# Fitting a minibinder to MraZ

The target is the transcriptional regulator MraZ from Chloroflexota: MGRNVVGCGPSGTFREDTPMFLGEYEYSLDQKGRVAIPAKFRGGFKAGLVLARGFEKCIRVFPLNEWTKTAEKLIALPITETGSRRLNRSLFSSAFSLELDGQGRVLLPQPLRDYAEIREAVVIAGLYSVLEIWSREHWDTEKDLMAGSMEQIPVGTI

The starting design is a 77-residue minibinder: SSEELKKELDEALEALKEIAKKFGPGEAEEKFRSLKDIKENYDPDSKEFKENYNSIRNLVRKFLKKNGYTDVIPEDQ

Predicted structure:
Amino acid sequence: MGRNVVGCGPSGTFREDTPMFLGEYEYSLDQKGRVAIPAKFRGGFKAGLVLARGFEKCIRVFPLNEWTKTAEKLIALPITETGSRRLNRSLFSSAFSLELDGQGRVLLPQPLRDYAEIREAVVIAGLYSVLEIWSREHWDTEKDLMAGSMEQIPVGTI
Amino acid sequence: SSEELKKELDEALEALKEIAKKFGPGEAEEKFRSLKDIKENYDPDSKEFKENYNSIRNLVRKFLKKNGYTDVIPEDQ
């Protein structure tokens, strides 16, 4: 009749529930500042998601479990170090806890859009455990930098 | 109509594939992945198909036009 959903195993070994985020997708913001998340990634966001500033001019998108891991690492940093305090402020004060709507869209809050310089066209890049949302313009620049970096990597470094 | 939207989407997917073959993947591949994701995950008759397709339709239309595919996706009203 009902299926038993194995909600947790010992030691938290359920990795099958989180999709691997791979590839690049282009979408646009709507008039309300929402963007569709690729349908194949939506399963990772059933419980909600967190948007925060990326290290570059982009928005990082965390499934809640990945956000918890990141938050725990940040809380563990020594608060006596200025760099640790600045990193915590940058990530926590910029973070928004949100949910996808019925069409699989998420609102990009204005402060994050301003930071990432997003107007209309966005690229959503899969980074295995998180997504990043970039303006098309910044993504093109980042792709050029990535290509140049790969050409300079000595054989054997990877 | 839904049938018209499905045909339009399929023609756009073919055009993007041709652009990627001739000029490299780049933007063409990203747009192709987005449209294919929509095609694979929504019933063409559904509100969700229409709303998700509308979230990229104008970007794809402009890109196709820039690359010589001027009438694959008609302008919005």
């Amino acid at each position: 009749m009902g299926r038993n959903v194995v909600g947790c195993g010992p030691s938290g070994t359920f990795r099958e529930d989180t999709p691997m985020f791979l590839g690049e997708y282009e979408y646009s913001l709507d008039q309300k500042g929402r963007v569709a998340i690729p349908a194949k990634f939506r399963g990772g966001f059933k419980a909600g998601l967190v948007l925060a500033r990326g290290f570059e001019k982009c928005i990082r998108v965390f499934p809640l479990n990945e956000w918890t891991k990141t938050a725990e690492k940040l809380i563990a940093l020594p608060i006596t170090e200025t760099g640790s305090r600045r990193l915590n402020r940058s990530l926590f004060s910029s973070a928004f806890s949100l949910e996808l709507d019925g069409q699989g869209r998420v609102l990009l809050p204005q402060p994050l859009r301003d930071y990432a310089e997003i107007r209309e066209a966005v690229v959503i890049a899969g980074l295995y455990s998180v997504l990043e949302i970039w303006s098309r313009e910044h993504w093109d620049t980042e792709k050029d930098l990535m290509a140049g970096s790969m050409e300079q990597i000595p054989v054997g470094t990877i | 109509s839904s049938e018209e939207l499905k045909k339009e989407l399929d023609e756009a997917l073919e055009a993007l594939k041709e652009i990627a073959k001739k000029f490299g993947p780049g933007e063409a591949e990203e747009k192709f992945r987005s449209l294919k994701d929509i095609k694979e995950n929504y019933d063409p008759d559904s509100k969700e198909f229409k709303e998700n397709y509308n979230s990229i339709r104008n970007l794809v239309r402009k890109f196709l036009k820039k690359n010589g595919y001027t009438d694959v996706i008609p302008e919005d009203q």

The binder's second and third helices lie against a target strand running from Glu24 to Ser28. Around it, MraZ presents Pro38, Ala39, Lys40 and Arg42, a loop bearing Gln103, and a helix carrying Arg136 and Lys143. All structures and binding outcomes here are computer predictions, not measurements.

Each variant alters the working design, meaning the best binder so far.

## Along the target strand

Problem: Binder Ser34 hydrogen-bonds to the backbone of target Glu26 and rests against Tyr27, while binder Tyr42 touches target Ala39 and hydrogen-bonds to Arg42. What do Ser34Thr and Tyr42His do?

Solution: The variant ranks better and becomes the working design. Thr34 keeps the hydrogen bond and packs against target Tyr25, Glu26 and Tyr27, while His42 only grazes its neighbours. Threonine's extra methyl may improve the fit, though neither change is tested alone.

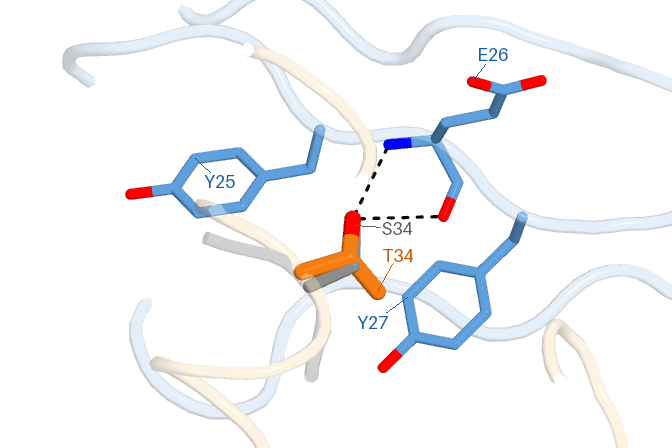
Ser34Thr, with the old side chain gray, the new one orange, and target Tyr25, Glu26 and Tyr27 blue. Each close-up shows one of several predicted models, with close polar atoms joined by dashes; the text goes by what most predictions agree on, which may be fewer bonds.

Problem: Binder Glu48 skims target Gly102 and Gln103, and binder Ser55 meets target Tyr27 and pairs backbones with Ser28. How do Glu48Phe and Ser55Asp fare?

Solution: Predicted binding is far weaker, with no reliable placement of the binder. Aspartate may be hard to accommodate so near the strand, but the phenylalanine could also contribute.

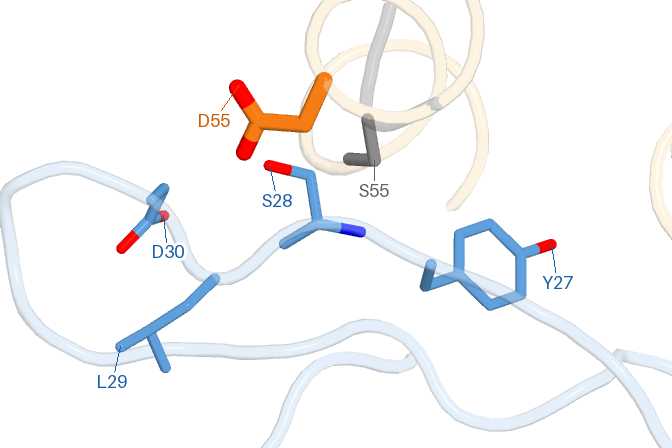
Ser55Asp overlaid on the earlier pose, beside target Tyr27 and Ser28.

Problem: Binder Leu59 lies against target Glu26, Ser28, Glu120 and Ala121. What if Ser55Asp comes with Leu59Ser?

Solution: This pair ranks far worse, and its docking is uncertain. Aspartate is again a suspect, though losing leucine's nonpolar bulk could suffice.

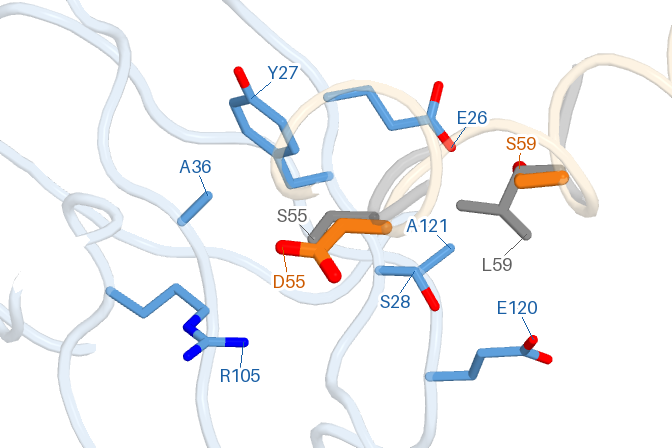
Leu59Ser and Ser55Asp on the earlier pose, near target Tyr27, Ser28 and Ala121.

Problem: Binder Glu30 forms salt bridges with target Arg136 and Lys143, hydrogen-bonds to Trp139, and presses against Tyr25 and the like-charged Glu24. What follows from Glu30Ser?

Solution: The change is predicted to be helpful and joins the working design. Ser30 still touches target Glu24 and Tyr25, and hydrogen-bonds to Glu26 and Arg136. Relief from charge repulsion and crowding plausibly outweighs the lost salt bridges.

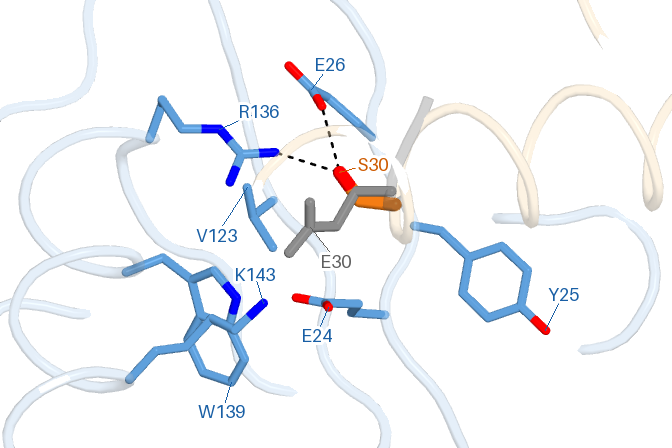
Glu30Ser among target Glu24, Tyr25, Glu26 and Arg136.

Problem: With binder Ser30 now hydrogen-bonded to target Glu26 and Arg136, how does Ser30Ile compare?

Solution: It ranks far worse, and no convincing complex emerges. Isoleucine has no hydroxyl and is probably too bulky for this polar spot.

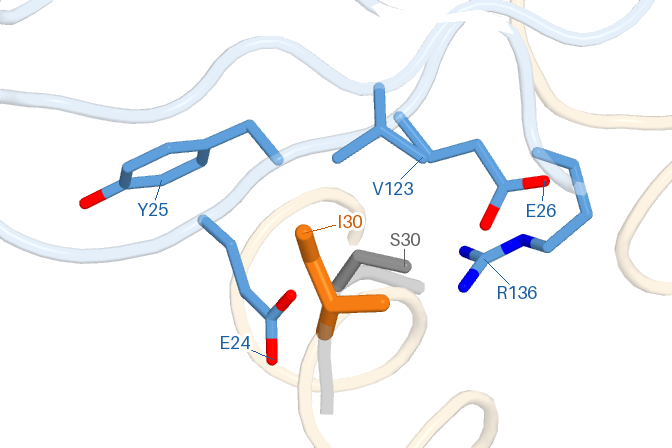
Ser30Ile on the earlier pose, with target Glu24, Glu26 and Arg136.

## The flanks of the site

Problem: Binder Asp37 nestles against target Pro38, Ala39 and Lys40, hydrogen-bonding to the backbone of Ala39 and Lys40. Binder Leu59 covers target Glu26, Ser28 and Ala121. What about Asp37Arg with Leu59Met?

Solution: Together they are predicted to destabilize the complex greatly, leaving its geometry unresolved. Arginine cannot replace aspartate as an acceptor for backbone NH groups, a likely cause, although methionine's share is unknown.

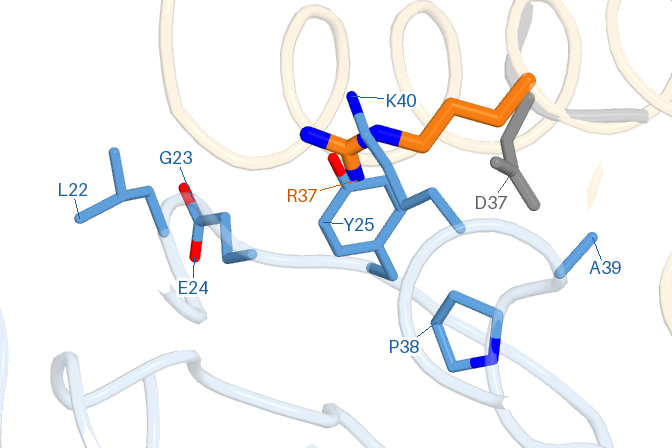
Asp37Arg on the earlier pose, near target Pro38, Ala39 and Lys40.

Problem: What does Leu59Asp alone do where the binder's leucine meets target Glu26, Ser28 and Ala121?

Solution: Predicted binding is much weaker, with no dependable arrangement. Swapping nonpolar packing for a negative charge near target Glu26 and Glu120 is probably costly.

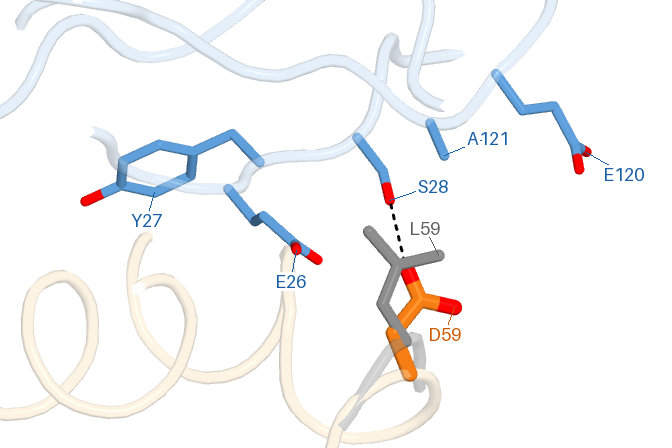
Leu59Asp with target Glu26, Ser28, Glu120 and Ala121.

Problem: Binder Glu51 only brushes target Gln103. How does Glu51Met do?

Solution: It is predicted to be harmless but ranks about the same, so the working design keeps Glu51. Met51 does pack against target Gln103, suggesting that this peripheral contact adds little.

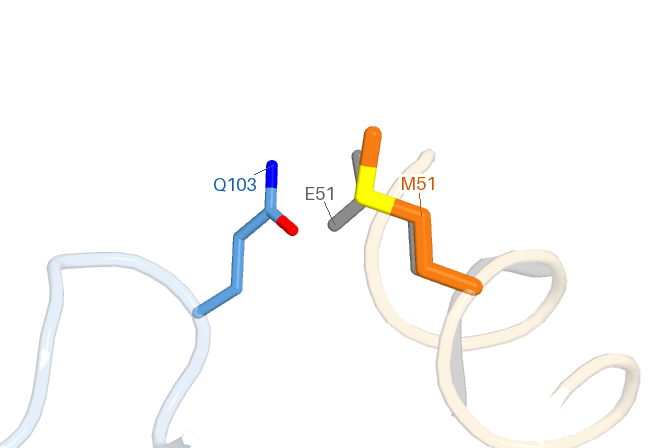
Glu51Met beside target Gln103.

## Around target Tyr25 and Arg42

Problem: Binder Lys31 forms a salt bridge with target Glu26 near the like-charged Arg136, and binder Arg33 lies across target Gly23 and Tyr25. What happens with Lys31Phe and Arg33Ala?

Solution: The variant ranks far worse and cannot be placed with confidence. The loss of lysine's charge, arginine's reach or both may be responsible.

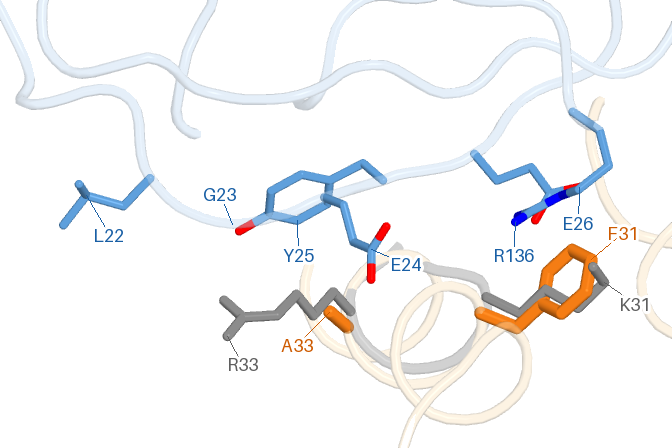
Arg33Ala and Lys31Phe on the earlier pose, with target Gly23, Tyr25 and Glu26.

Problem: How does Arg33Val alone affect the binder's contact with target Gly23 and Tyr25?

Solution: It is predicted to be very harmful. Val33 still touches target Tyr25 but no longer Gly23. Binder Gly26 loses its backbone hydrogen bond to target Lys143 and binder Glu29 its packing with target Glu24, although binder Glu51 gains contact with target Gln103. Arginine's length may help seat this end of the helix.

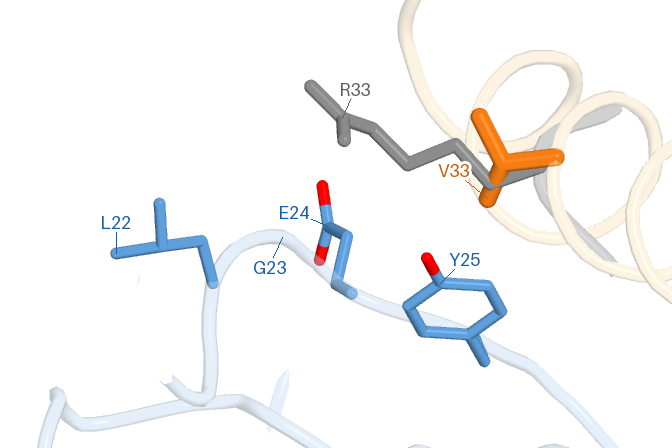
Arg33Val beside target Gly23 and Tyr25.

Problem: Binder Asn41 touches target Ala39, and binder Asn52 hydrogen-bonds to target Arg42. Where do Asn41Ala and Asn52Phe lead?

Solution: Predicted binding is far weaker, and the contacts are uncertain. Phenylalanine cannot keep the hydrogen bond and may crowd the interface, but its effect is not separated from alanine's.

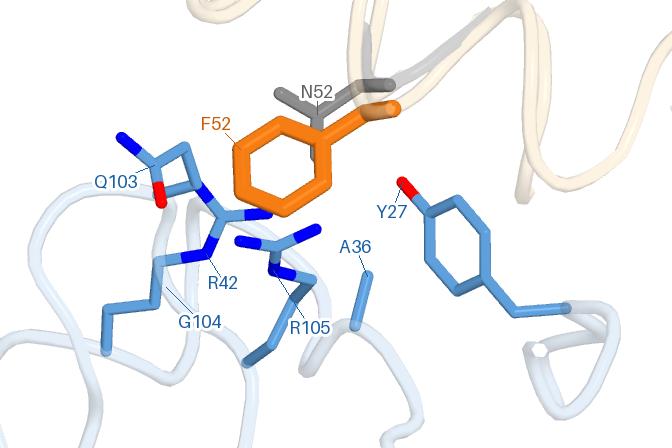
Asn52Phe on the earlier pose, near target Tyr27, Arg42 and Gln103.

Problem: Binder Arg33 rests on target Gly23 and Tyr25, while binder Glu51 hardly reaches target Gln103. What of Arg33Phe with Glu51Thr?

Solution: The pair ranks far worse, with no trustworthy docking. Since position 51 tolerates methionine, suspicion falls on the rigid ring replacing flexible arginine, though threonine is not ruled out.

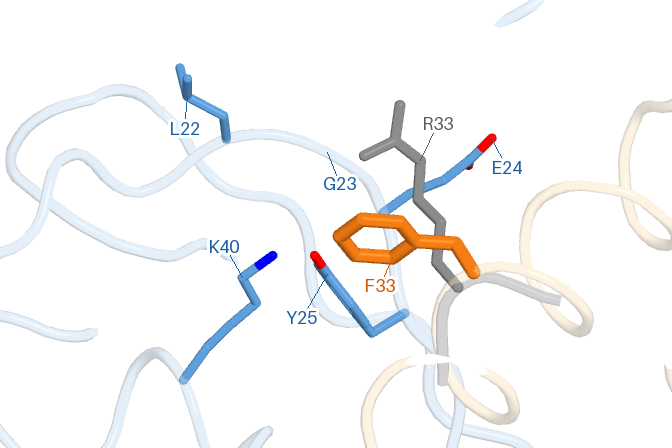
Arg33Phe on the earlier pose, by target Gly23, Glu24 and Tyr25.

Problem: Binder His42 makes only faint contact with target Ala39 and Arg42. What does His42Trp bring?

Solution: It ranks worse, so histidine stays. Trp42 finds no consistent partner. Elsewhere, binder Ser30 and Thr34 gain contacts with target Glu26, and binder Glu48 gains a salt bridge to target Arg42, so the contacts do not explain the decline.

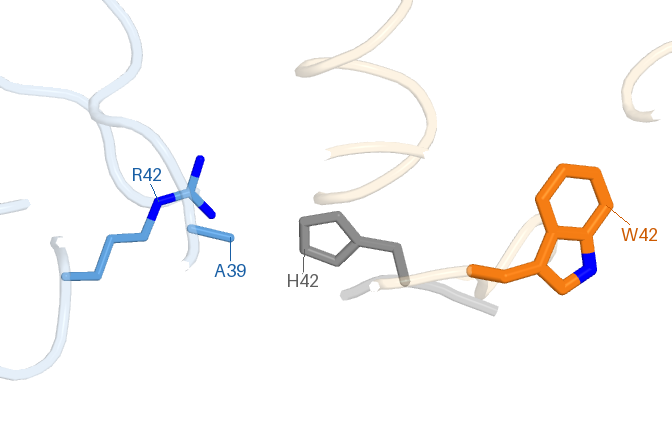
His42Trp with target Ala39 and Arg42.

## Facing target Glu26 and Tyr27

Problem: Binder Ser30 hydrogen-bonds to target Glu26 and Arg136, and binder Ile56 leans on that same glutamate. How do Ser30Thr and Ile56Ala compare?

Solution: They are predicted to destabilize the complex substantially. Thr30 hydrogen-bonds to target Glu24 instead, and Ala56 touches target Tyr27. Binder Gly26 loses its bond to target Lys143, and binder Glu29 and Lys31 lose packing. Added bulk at 30, reduced bulk at 56 or both may shift the helices.

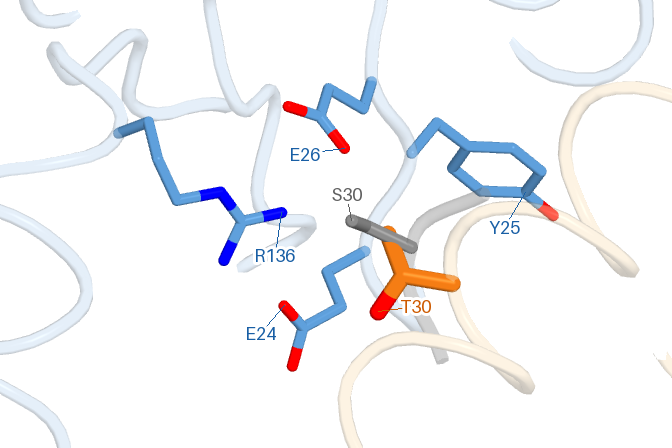
Ser30Thr among target Glu24, Tyr25, Glu26 and Arg136.

Problem: Binder Ser30 hydrogen-bonds to target Glu26 and Arg136, as binder Asn52 does to target Arg42. What happens when Ser30Ile and Asn52Phe are combined?

Solution: The variant ranks far worse and has no clear binding mode. Ser30Ile does this alone, so the result says little about position 52.

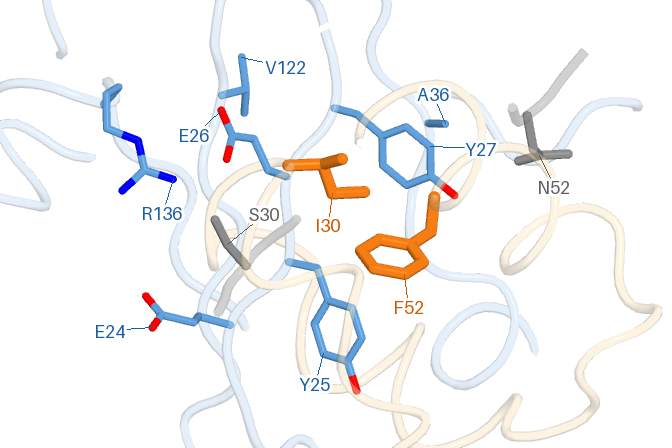
Ser30Ile and Asn52Phe on the earlier pose, with target Glu26, Tyr27 and Arg136.

Problem: Binder Thr34 hydrogen-bonds to the backbone of target Glu26 and contacts Tyr27. What is the effect of Thr34Ile?

Solution: Predicted binding is much weaker, and the binder's position is unresolved. Isoleucine keeps threonine's branching but is larger and lacks the hydroxyl, suggesting that the hydrogen bond, the small size or both matter.

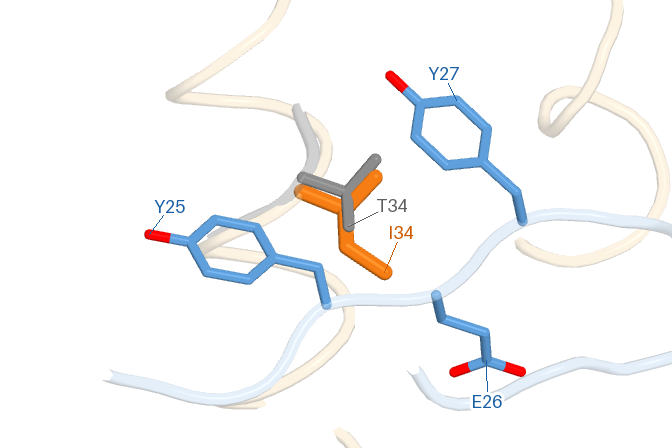
Thr34Ile on the earlier pose, against target Tyr25, Glu26 and Tyr27.

## What MraZ wants from a binder

The best design carries Glu30Ser, Ser34Thr and Tyr42His, and ranks far better than the start, with a confidently predicted interface: SSEELKKELDEALEALKEIAKKFGPGEAESKFRTLKDIKENHDPDSKEFKENYNSIRNLVRKFLKKNGYTDVIPEDQ

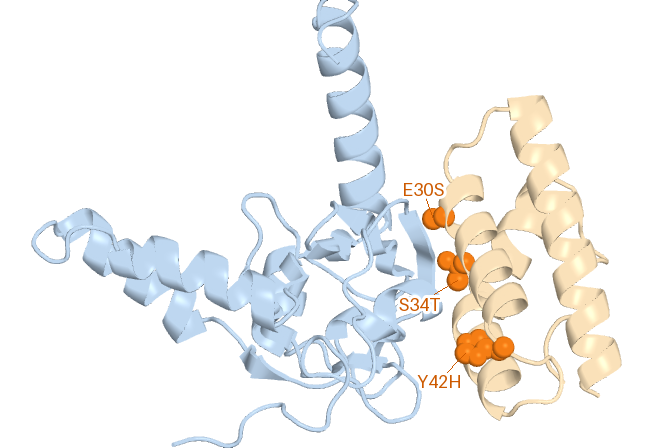
The final complex, with the target pale blue, the binder pale orange and the changed side chains as orange spheres.

The predictions favor small hydroxyl side chains against the target strand: serine at binder position 30, bonding to target Glu26 and Arg136, and threonine at 34, bonding to the strand's backbone. Around these they favor a long arginine at 33, across target Gly23 and Tyr25, and a nonpolar leucine at 59.

Binder Lys31, Asp37, Asn41, Asn52, Ser55 and Ile56 also look worth keeping for their charge pairing, hydrogen bonds and packing, though that evidence comes only from paired changes. Position 51 appears more forgiving.

The predictions disfavor isoleucine at binder position 30 or 34, valine at 33, tryptophan at 42, and aspartate at 59 and possibly 55. On this largely polar site, they reward well-fitted hydrogen bonds over added hydrophobic bulk.